A phenylalanine on a beta strand, with other hydrophobic side chains nearby, marks this site on the DUF6881 domain-containing protein from Actinomyces. The binder is an antibody Fv. Every structure and outcome described here is a model's prediction, not a measurement.

Target sequence: MRYQFVEWLHEFDSEPVAIIQELTDDGWEVRKIEVFPGGSVGLASSRGESGGSALAELSSPDLDAINRSPEFNGVAIGPRLFEALWREASRARPRP

Starting antibody: VH: QVQLQESGPGLVKPSETLSLTCTVSGFSVSGHGLHWVRQAPGKGLEWLGVIARFGFTFYNTPFTSRLTISVDTSKNQFSLKLSSVTAADTAVYYCARFHGGALDHWGQGTLVTVSS VL: EIVLTQSPDFQSVTPKEKVTITCRASQSVGSSLHWYQQKPDQSPKLLIKHASTLHSGIPSRFSGSGSGTDFTLTINSLEAEDAATYYCQQFYAIPPTFGQGTKLEIK

Computed backbone of the complex, before any changes:
């Protein structure tokens, strides 16, 4: 399992500003948190989806590929940090 | 012209809270990741933490219980509080901006001495 | 956490020489490896980002190479103003970490 926190630098109101992922080693999403402008969240996992978010149908690029674009800033995180973020996001206001 | 400048007391007593402010100009604090890095006299650089856009904070493991980083968008400032300080916290403290994958601008640094 | 080990710790150099500093990561950091210069009593200054991209305003005598775990900073034709401590830093993973530094002095 790999875990990453990806910041997306943009001015859109409808796209996530942070994308936090639990991935298989070959890049398939297992859980995802999307954080939107204003602080609402979308969640996705094998157990369900909320806030309009869904698991990707394609494997995720690695961090090097993500970070070649100037609008993204991705970092690897540990599983304990991901679990804390998942727990906090599960209590947050869902995206309408 | 991007600029960052640290300010705060140069002397802090043991067990008290170290409090610093970084005042920025030439960019908005809301648009970038804002980092604190310190350097003990004669030593290397130590990353303390970041406040990312939209208030996400990440702290280096030794500091998770003592460190708070916050932003004041109305003053275009961000700040550091480090509680329960000891002599080991004596260092030059730098604020820095994350841009384009790296820390592209740094403040001049401020020495904080922890002494009784 | 990812440990960065620089070599050498210290080097006394003659102007116009070619200088090579290495940085080895304890695990792969891809290309998320950056180099900073710190002159005495000054703050760090970004030199190289993403292993090999020269930062704006940095002289072309500086270059970087490498990926994964092994990285090199090269100064072609050293100048007296290059006397400084050089740090590598990874932003691949939290926490970001710095190498221990390499101090260059002019003979």
């Amino acid at each position: 399992m790999r875990y990453q926190f990806v910041e997306w630098l943009h001015e859109f109101d409808s796209e996530p500003v942070a994308i936090i992922q639990e991935l298989t080693d070959d890049g398939w999403e297992v859980r995802k948190i999307e954080v939107f402008p204003g602080g609402s969240v979308g969640l996705a996992s094998s157990r369900g989806e909320s806030g309009g978010s869904a698991l990707a149908e394609l494997s995720s690029p690695d961090l090097d590929a993500i970070n070649r674009s100037p609008e993204f800033n991705g970092v690897a995180i540990g599983p304990r940090l991901f679990e804390a973020l998942w727990r906090e996001a599960s209590r947050a206001r869902p995206r309408p | 012209q991007v600029q960052l400048q640290e300010s705060g007391p140069g002397l802090v007593k043991p067990s008290e809270t170290l409090s610093l402010t970084c005042t920025v100009s030439g960019f908005s604090v809301s648009g970038h990741g804002l980092h604190w890095v310190r350097q003990a006299p004669g030593k290397g650089l130590e990353w303390l933490g970041v406040i990312a856009r939209f208030g996400f904070t990440f702290y280096n493991t030794p500091f998770t219980s003592r460190l708070t980083i916050s932003v004041d968008t109305s003053k275009n400032q961000f700040s550091l509080k480090l509680s329960s300080v000891t002599a080991a916290d004596t260092a030059v403290y730098y604020c820095a901006r994350f841009h384009g994958g790296a820390l592209d601008h740094w403040g001049q640094g401020t020495l904080v001495t922890v002494s009784s | 956490e990812i440990v960065l080990t620089q070599s050498p710790d210290f080097q006394s150099v003659t102007p116009k020489e070619k200088v090579t500093i290495t940085c080895r990561a304890s695990q792969s950091v891809g290309s998320s490896l950056h180099w900073y210069q710190q002159k005495p009593d000054q703050s760090p200054k970004l030199l190289i980002k993403h292993a090999s991209t020269l930062h704006s305003g940095i002289p072309s005598r500086f270059s970087g190479s490498g990926s994964g775990t092994d990285f090199t900073l090269t100064i072609n034709s050293l100048e007296a103003e290059d006397a400084a401590t050089y740090y590598c830093q990874q932003f691949y993973a939290i926490p970001p970490t710095f190498g221990q530094g390499t101090k260059l002095e002019i003979k």

Antibody residues carry H: or L: for the heavy or light chain and are numbered sequentially along each chain; residues without a prefix are the target's. Each variant is built on, and compared with, the best design so far, called the reference.

Q: H:Phe58 in CDR-H2 rests against Phe5 and Leu81. What happens to predicted binding with H:F58M?

A: It deteriorates sharply, and no reliable bound arrangement emerges. Flexible methionine probably cannot replace a flat ring on this hydrophobic patch.

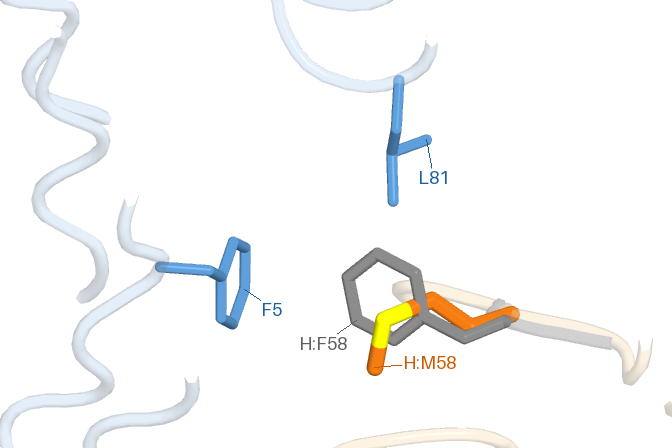
H:F58M is overlaid on the reference pose, with the old side chain gray, the new one orange, and target Phe5 and Leu81 blue. Only one of the repeated predictions is pictured each time, with dashes for its possible hydrogen bonds; the text goes by what most predictions agree on, which may be fewer bonds.

Q: H:His32 in CDR-H1 has no lasting contact with the target. Is H:H32Y an improvement or a regression?

A: Neither; it is predicted to perform on par, so the reference stays. Tyrosine also fails to engage the target.

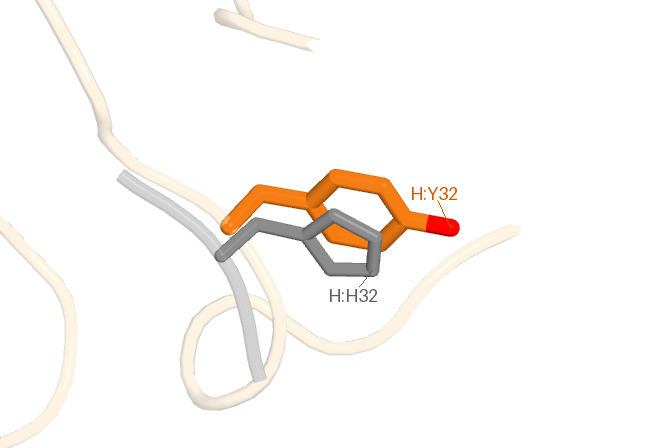
H:H32Y is shown with no target residue near enough to draw.

Q: L:Ile94 in CDR-L3 touches Val75 and shares a backbone hydrogen bond with Ala76. Is L:I94Y better, worse or a tie?

A: A predicted tie, and it is not kept. Tyrosine preserves both contacts and reaches Ile77, while L:Ser31 loses its backbone hydrogen bond to Asp64. The main-chain pairing may matter more here than the side chain.

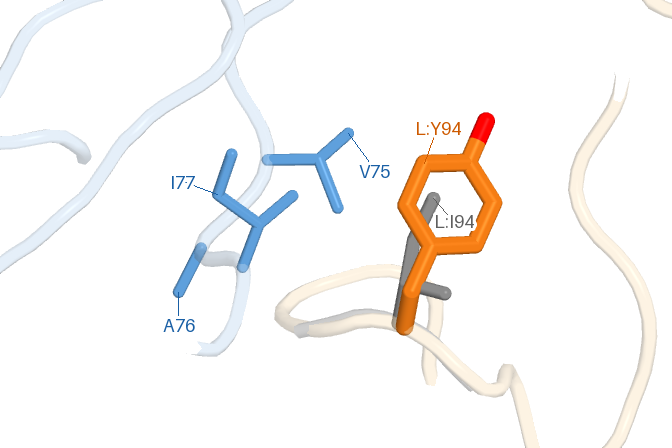
L:I94Y appears beside Val75, Ala76 and Ile77.

Q: L:Phe91 in CDR-L3 only grazes Gly74 and Val75. Could L:F91T weaken the interaction?

A: Unlikely; it is expected to strengthen it, and this variant becomes the reference. Threonine merely brushes Val75, so the contacts do not explain the gain.

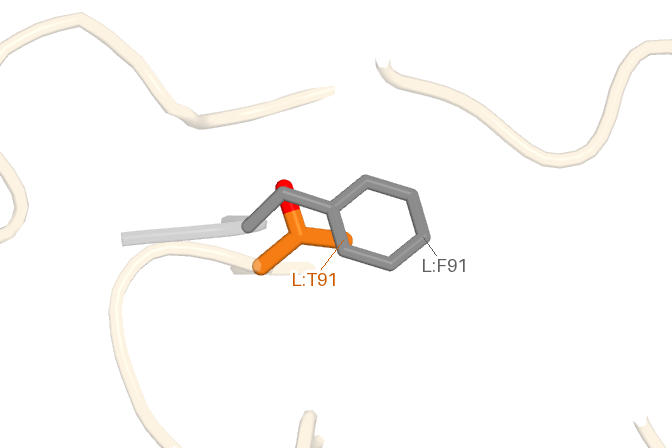
L:F91T is shown with no target residue near enough to draw.

Q: H:Arg53 in CDR-H2 lies against Glu7 and Leu9, forms a salt bridge with Glu7 and hydrogen-bonds to the Trp8 backbone. Does H:R53P improve binding?

A: No, predicted binding is far worse, with no dependable placement on the target. Proline lacks arginine's charge and hydrogen-bond donors, and may also distort the loop.

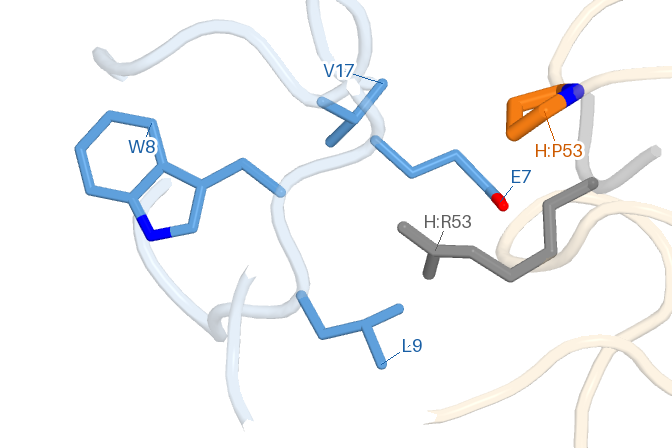
H:R53P appears with Glu7, Trp8, Leu9 and Val17.

Q: Neither H:Ala52 in CDR-H2 nor H:Gly101 in CDR-H3 consistently touches the target. Will it be bound less tightly after H:A52S with H:G101K?

A: No, more tightly in the model, and both changes are kept. H:Ser52 just reaches Glu7, while H:Lys101 hydrogen-bonds to Asn73 and the backbones of Asn67, Ser69 and Phe72. H:Phe54 gains packing against Glu7 and Ala18, as does L:His50 against Asn67. Lysine's positive tip plausibly suits the carbonyls where the target's helix ends, though this variant cannot divide the credit.

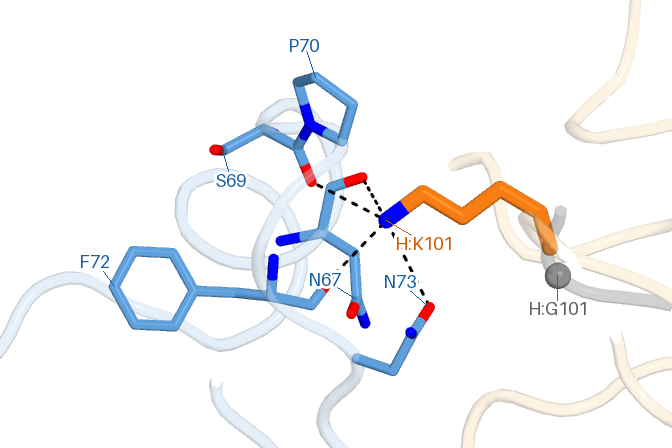
H:G101K appears among Asn67, Ser69, Pro70, Phe72 and Asn73.

Q: H:Lys101 now bonds to Asn67, Ser69, Phe72 and Asn73. What happens to predicted binding with H:K101D?

A: It deteriorates. Aspartate only skims Asn67 and Asn73, and among other shifts H:Arg53 loses its salt bridge with Glu7. A short, negative side chain is probably a poor partner for backbone oxygens.

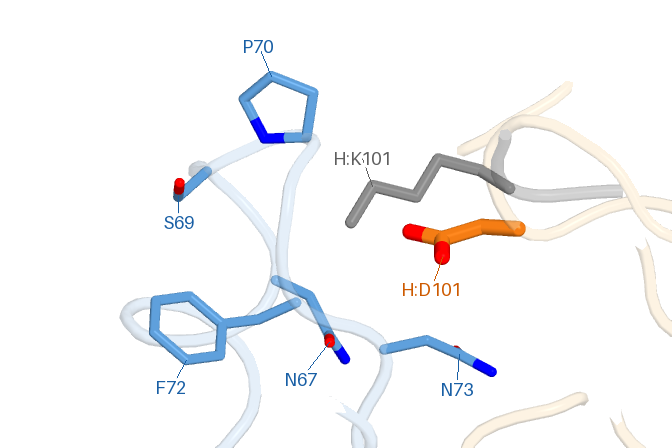
H:K101D appears among Asn67, Ser69, Pro70, Phe72 and Asn73.

Q: H:Phe54 in CDR-H2 leans on Glu7, Val17 and Ala18. Is H:F54S an improvement or a regression?

A: A predicted improvement, and the new reference. Serine makes side-chain and backbone hydrogen bonds with Glu7. H:Ser52 also bonds to Glu7, while H:Arg53 trades its salt bridge there for a backbone hydrogen bond and settles against Leu9. A small hydroxyl seems to suit this glutamate better than a bulky ring.

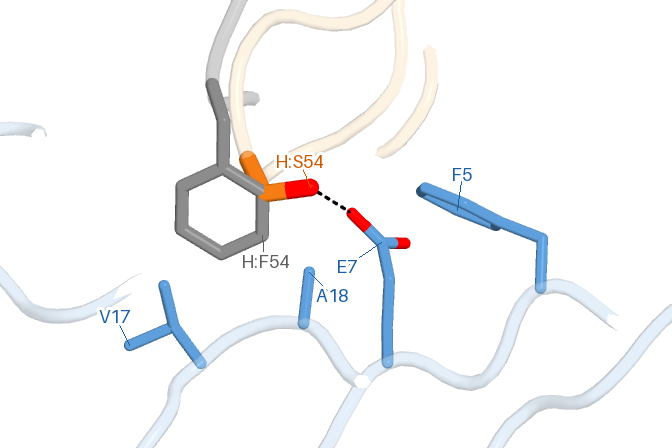
H:F54S appears with Phe5, Glu7, Val17 and Ala18.

Q: H:Phe58 covers Phe5 and Leu81, while L:Ile94 touches Val75 and Ile77 and pairs with the Ala76 backbone. Is H:F58R with L:I94V better, worse or a tie?

A: Far worse by prediction, with no trustworthy complex. Placing a charge on the hydrophobic patch is the likelier cause, given the H:F58M result, but the changes are not tested separately.

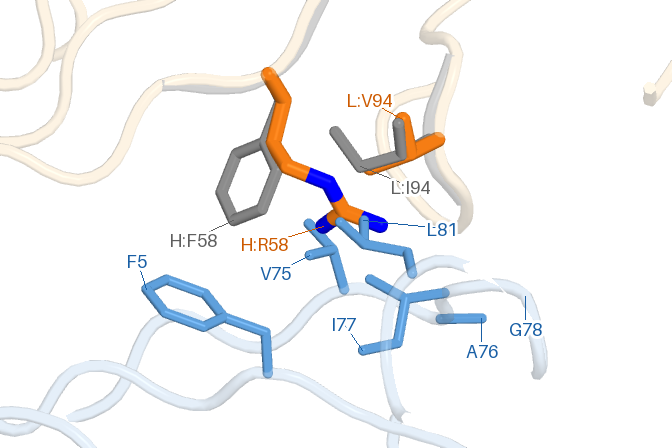
H:F58R and L:I94V are overlaid on the reference pose near Phe5, Val75, Ala76, Ile77 and Leu81.

Q: H:Lys101 holds Asn73 and the nearby backbone. Could H:K101R weaken the interaction?

A: Yes, it is predicted to. Arginine keeps the backbone bonds and lies against Asn67, but misses Asn73. Also lost are the reference's salt bridge from H:Arg53 to Glu11 and the contacts of L:Ser31 with Asp64 and L:His50 with Asn67. Charge alone seems insufficient; the broader tip may fit less well.

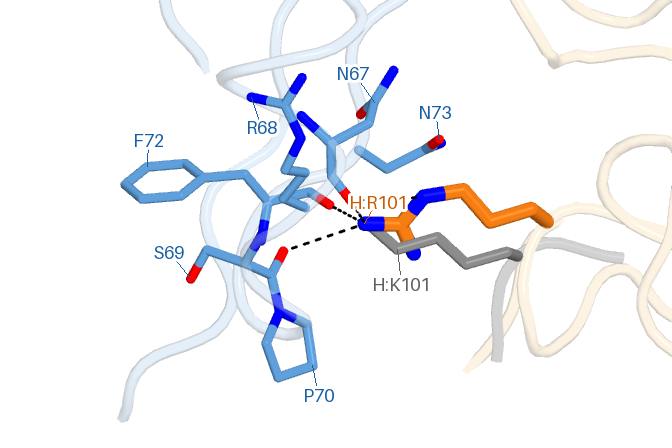
H:K101R appears with Asn67, Arg68, Ser69, Phe72 and Asn73.

Q: H:Lys101 bonds around the helix end, and L:Ala93 in CDR-L3 lightly touches Ala76. Does H:K101V with L:A93F improve binding?

A: No, computed binding is far worse. L:Phe93 presses against Ala76, but valine finds no stable contact, H:Arg53 loses Glu11 and H:Phe56 loses Val35. The missing lysine hydrogen bonds are a plausible cause, though this pair alone cannot establish that.

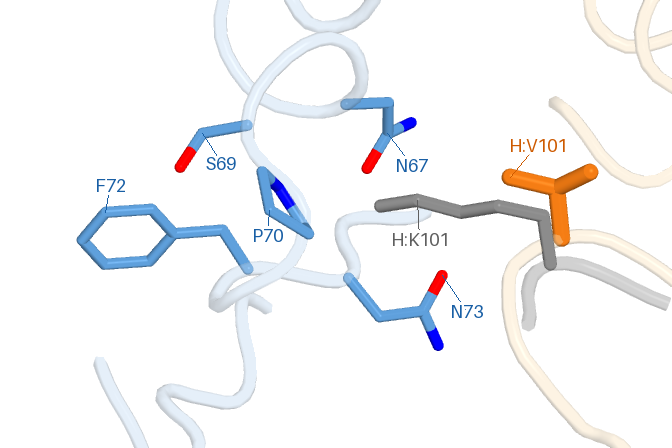
H:K101V appears among Asn67, Ser69, Pro70, Phe72 and Asn73.

Q: H:Val29 in CDR-H1 has no regular target contact, whereas H:Lys101 has its hydrogen-bond network. Will the target be bound less tightly after H:V29I with H:K101R?

A: Yes, less tightly in the model. Isoleucine adds no contact. Arginine now bonds to Asn67, Asn73 and the Gly74 backbone, abandoning lysine's backbone partners. Despite some gains elsewhere, the Glu11 salt bridge and L:His50 packing disappear again, consistent with arginine fitting poorly.

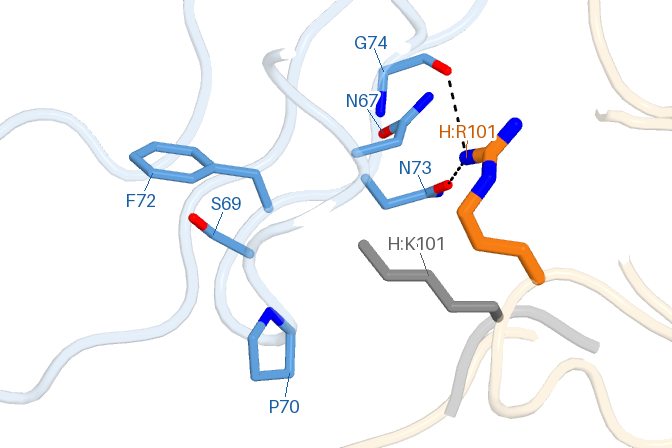
H:K101R appears with Asn67, Ser69, Phe72, Asn73 and Gly74.

Q: H:Ser52 sits against Phe5 and hydrogen-bonds to Glu7. What happens to predicted binding with H:S52G?

A: It deteriorates. Glycine scarcely reaches Glu7, and L:His50 loses its contact with Asn67. This suggests that serine contributes in its own right, through its hydroxyl or by steadying the loop.

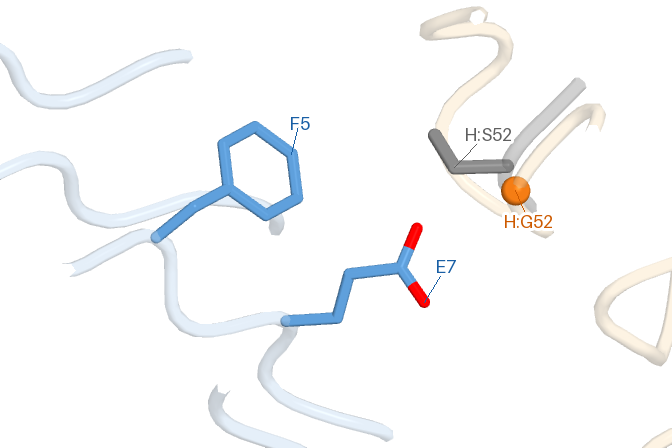
H:S52G appears beside Phe5 and Glu7.

Q: L:Ala93 only brushes Ala76. Is L:A93F alone an improvement or a regression?

A: Neither; predicted binding is on par, and alanine stays. The ring lies against Ala76 without evident benefit. Its neutrality points to H:K101V as the main cause of the earlier pair's large loss.

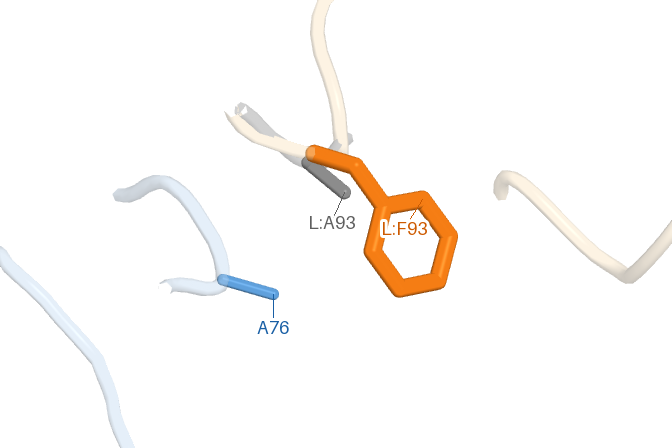
L:A93F appears beside Ala76.

Q: H:Lys101 bonds to Asn73 and the nearby backbone, while L:Thr91 skims Gly74 and Val75. Is H:K101S with L:T91R better, worse or a tie?

A: Worse, as modelled. L:Arg91 hydrogen-bonds to Asn73, but H:Ser101 makes no lasting contact, and contacts elsewhere with Glu11, Asn67 and Ile77 are lost. Serine is probably too short to replace lysine; the arginine's own effect is unresolved.

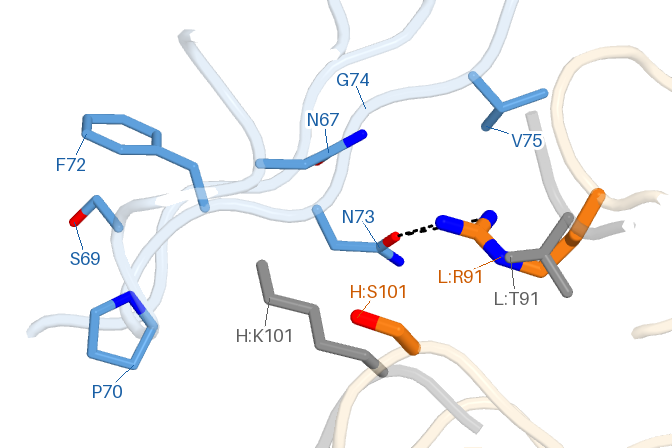
H:K101S and L:T91R appear with Asn67, Ser69, Phe72, Asn73, Gly74 and Val75.

Q: In CDR-H2, H:Phe56 nestles among Phe5, Ile20, Val35 and Leu85, and H:Phe58 meets Phe5 and Leu81. Does H:F56M with H:F58W improve binding?

A: No, predicted binding is far worse. Tryptophan keeps both neighbors, but methionine retains only Phe5 and Leu85. H:Ser52 and H:Ser54 lose hydrogen bonds to Glu7, and H:Arg53 loses Glu11. Altered packing may displace the whole loop, though neither change can be singled out.

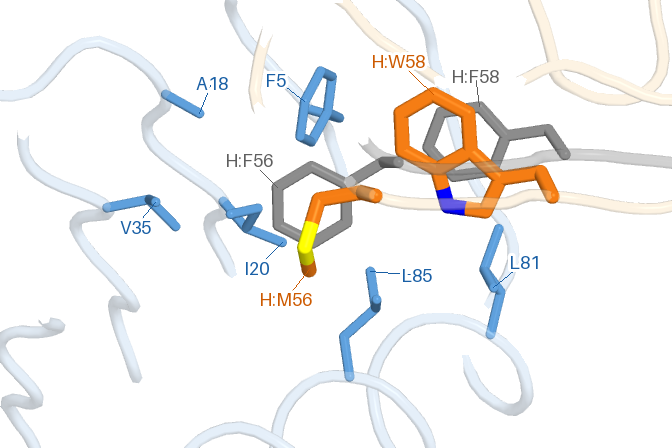
H:F56M and H:F58W appear with Phe5, Ala18, Ile20, Val35, Leu81 and Leu85.

The best design overall carries L:F91T, H:A52S, H:G101K and H:F54S. It is predicted to bind far better than the start, with a confidently modelled interface.

Final sequence: VH: QVQLQESGPGLVKPSETLSLTCTVSGFSVSGHGLHWVRQAPGKGLEWLGVISRSGFTFYNTPFTSRLTISVDTSKNQFSLKLSSVTAADTAVYYCARFHGKALDHWGQGTLVTVSS VL: EIVLTQSPDFQSVTPKEKVTITCRASQSVGSSLHWYQQKPDQSPKLLIKHASTLHSGIPSRFSGSGSGTDFTLTINSLEAEDAATYYCQQTYAIPPTFGQGTKLEIK

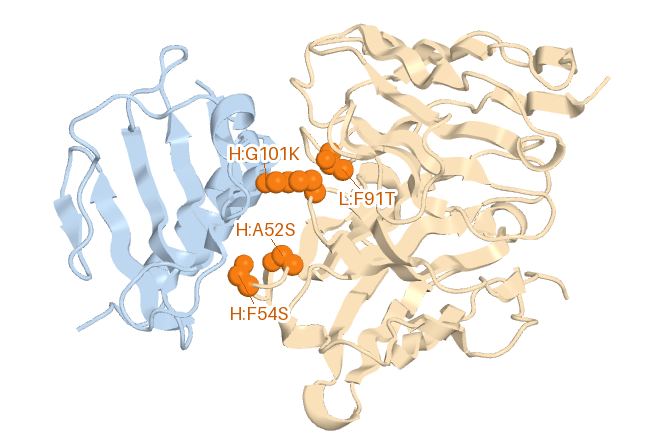
The final complex shows the target in pale blue and the antibody in pale orange, with side chains that differ from the start as orange spheres.

Against this target, the predictions favor H:Phe56 and H:Phe58 on the hydrophobic patch around Phe5, the small hydroxyls of H:Ser52 and H:Ser54 beside Glu7, and H:Arg53 spanning Leu9 and Glu11. They favor H:Lys101, long and positively tipped, for Asn73 and the backbone at the helix end. In the light chain, L:Tyr92 and L:Ile94 pair with the Ala76 backbone, threonine is preferred to phenylalanine at L:91, and aromatic rings at L:93 or L:94 bring no clear gain.

The predictions argue against disturbing the phenylalanine pair, placing proline at H:53 or glycine at H:52, and replacing H:Lys101 with a shorter side chain or even with arginine.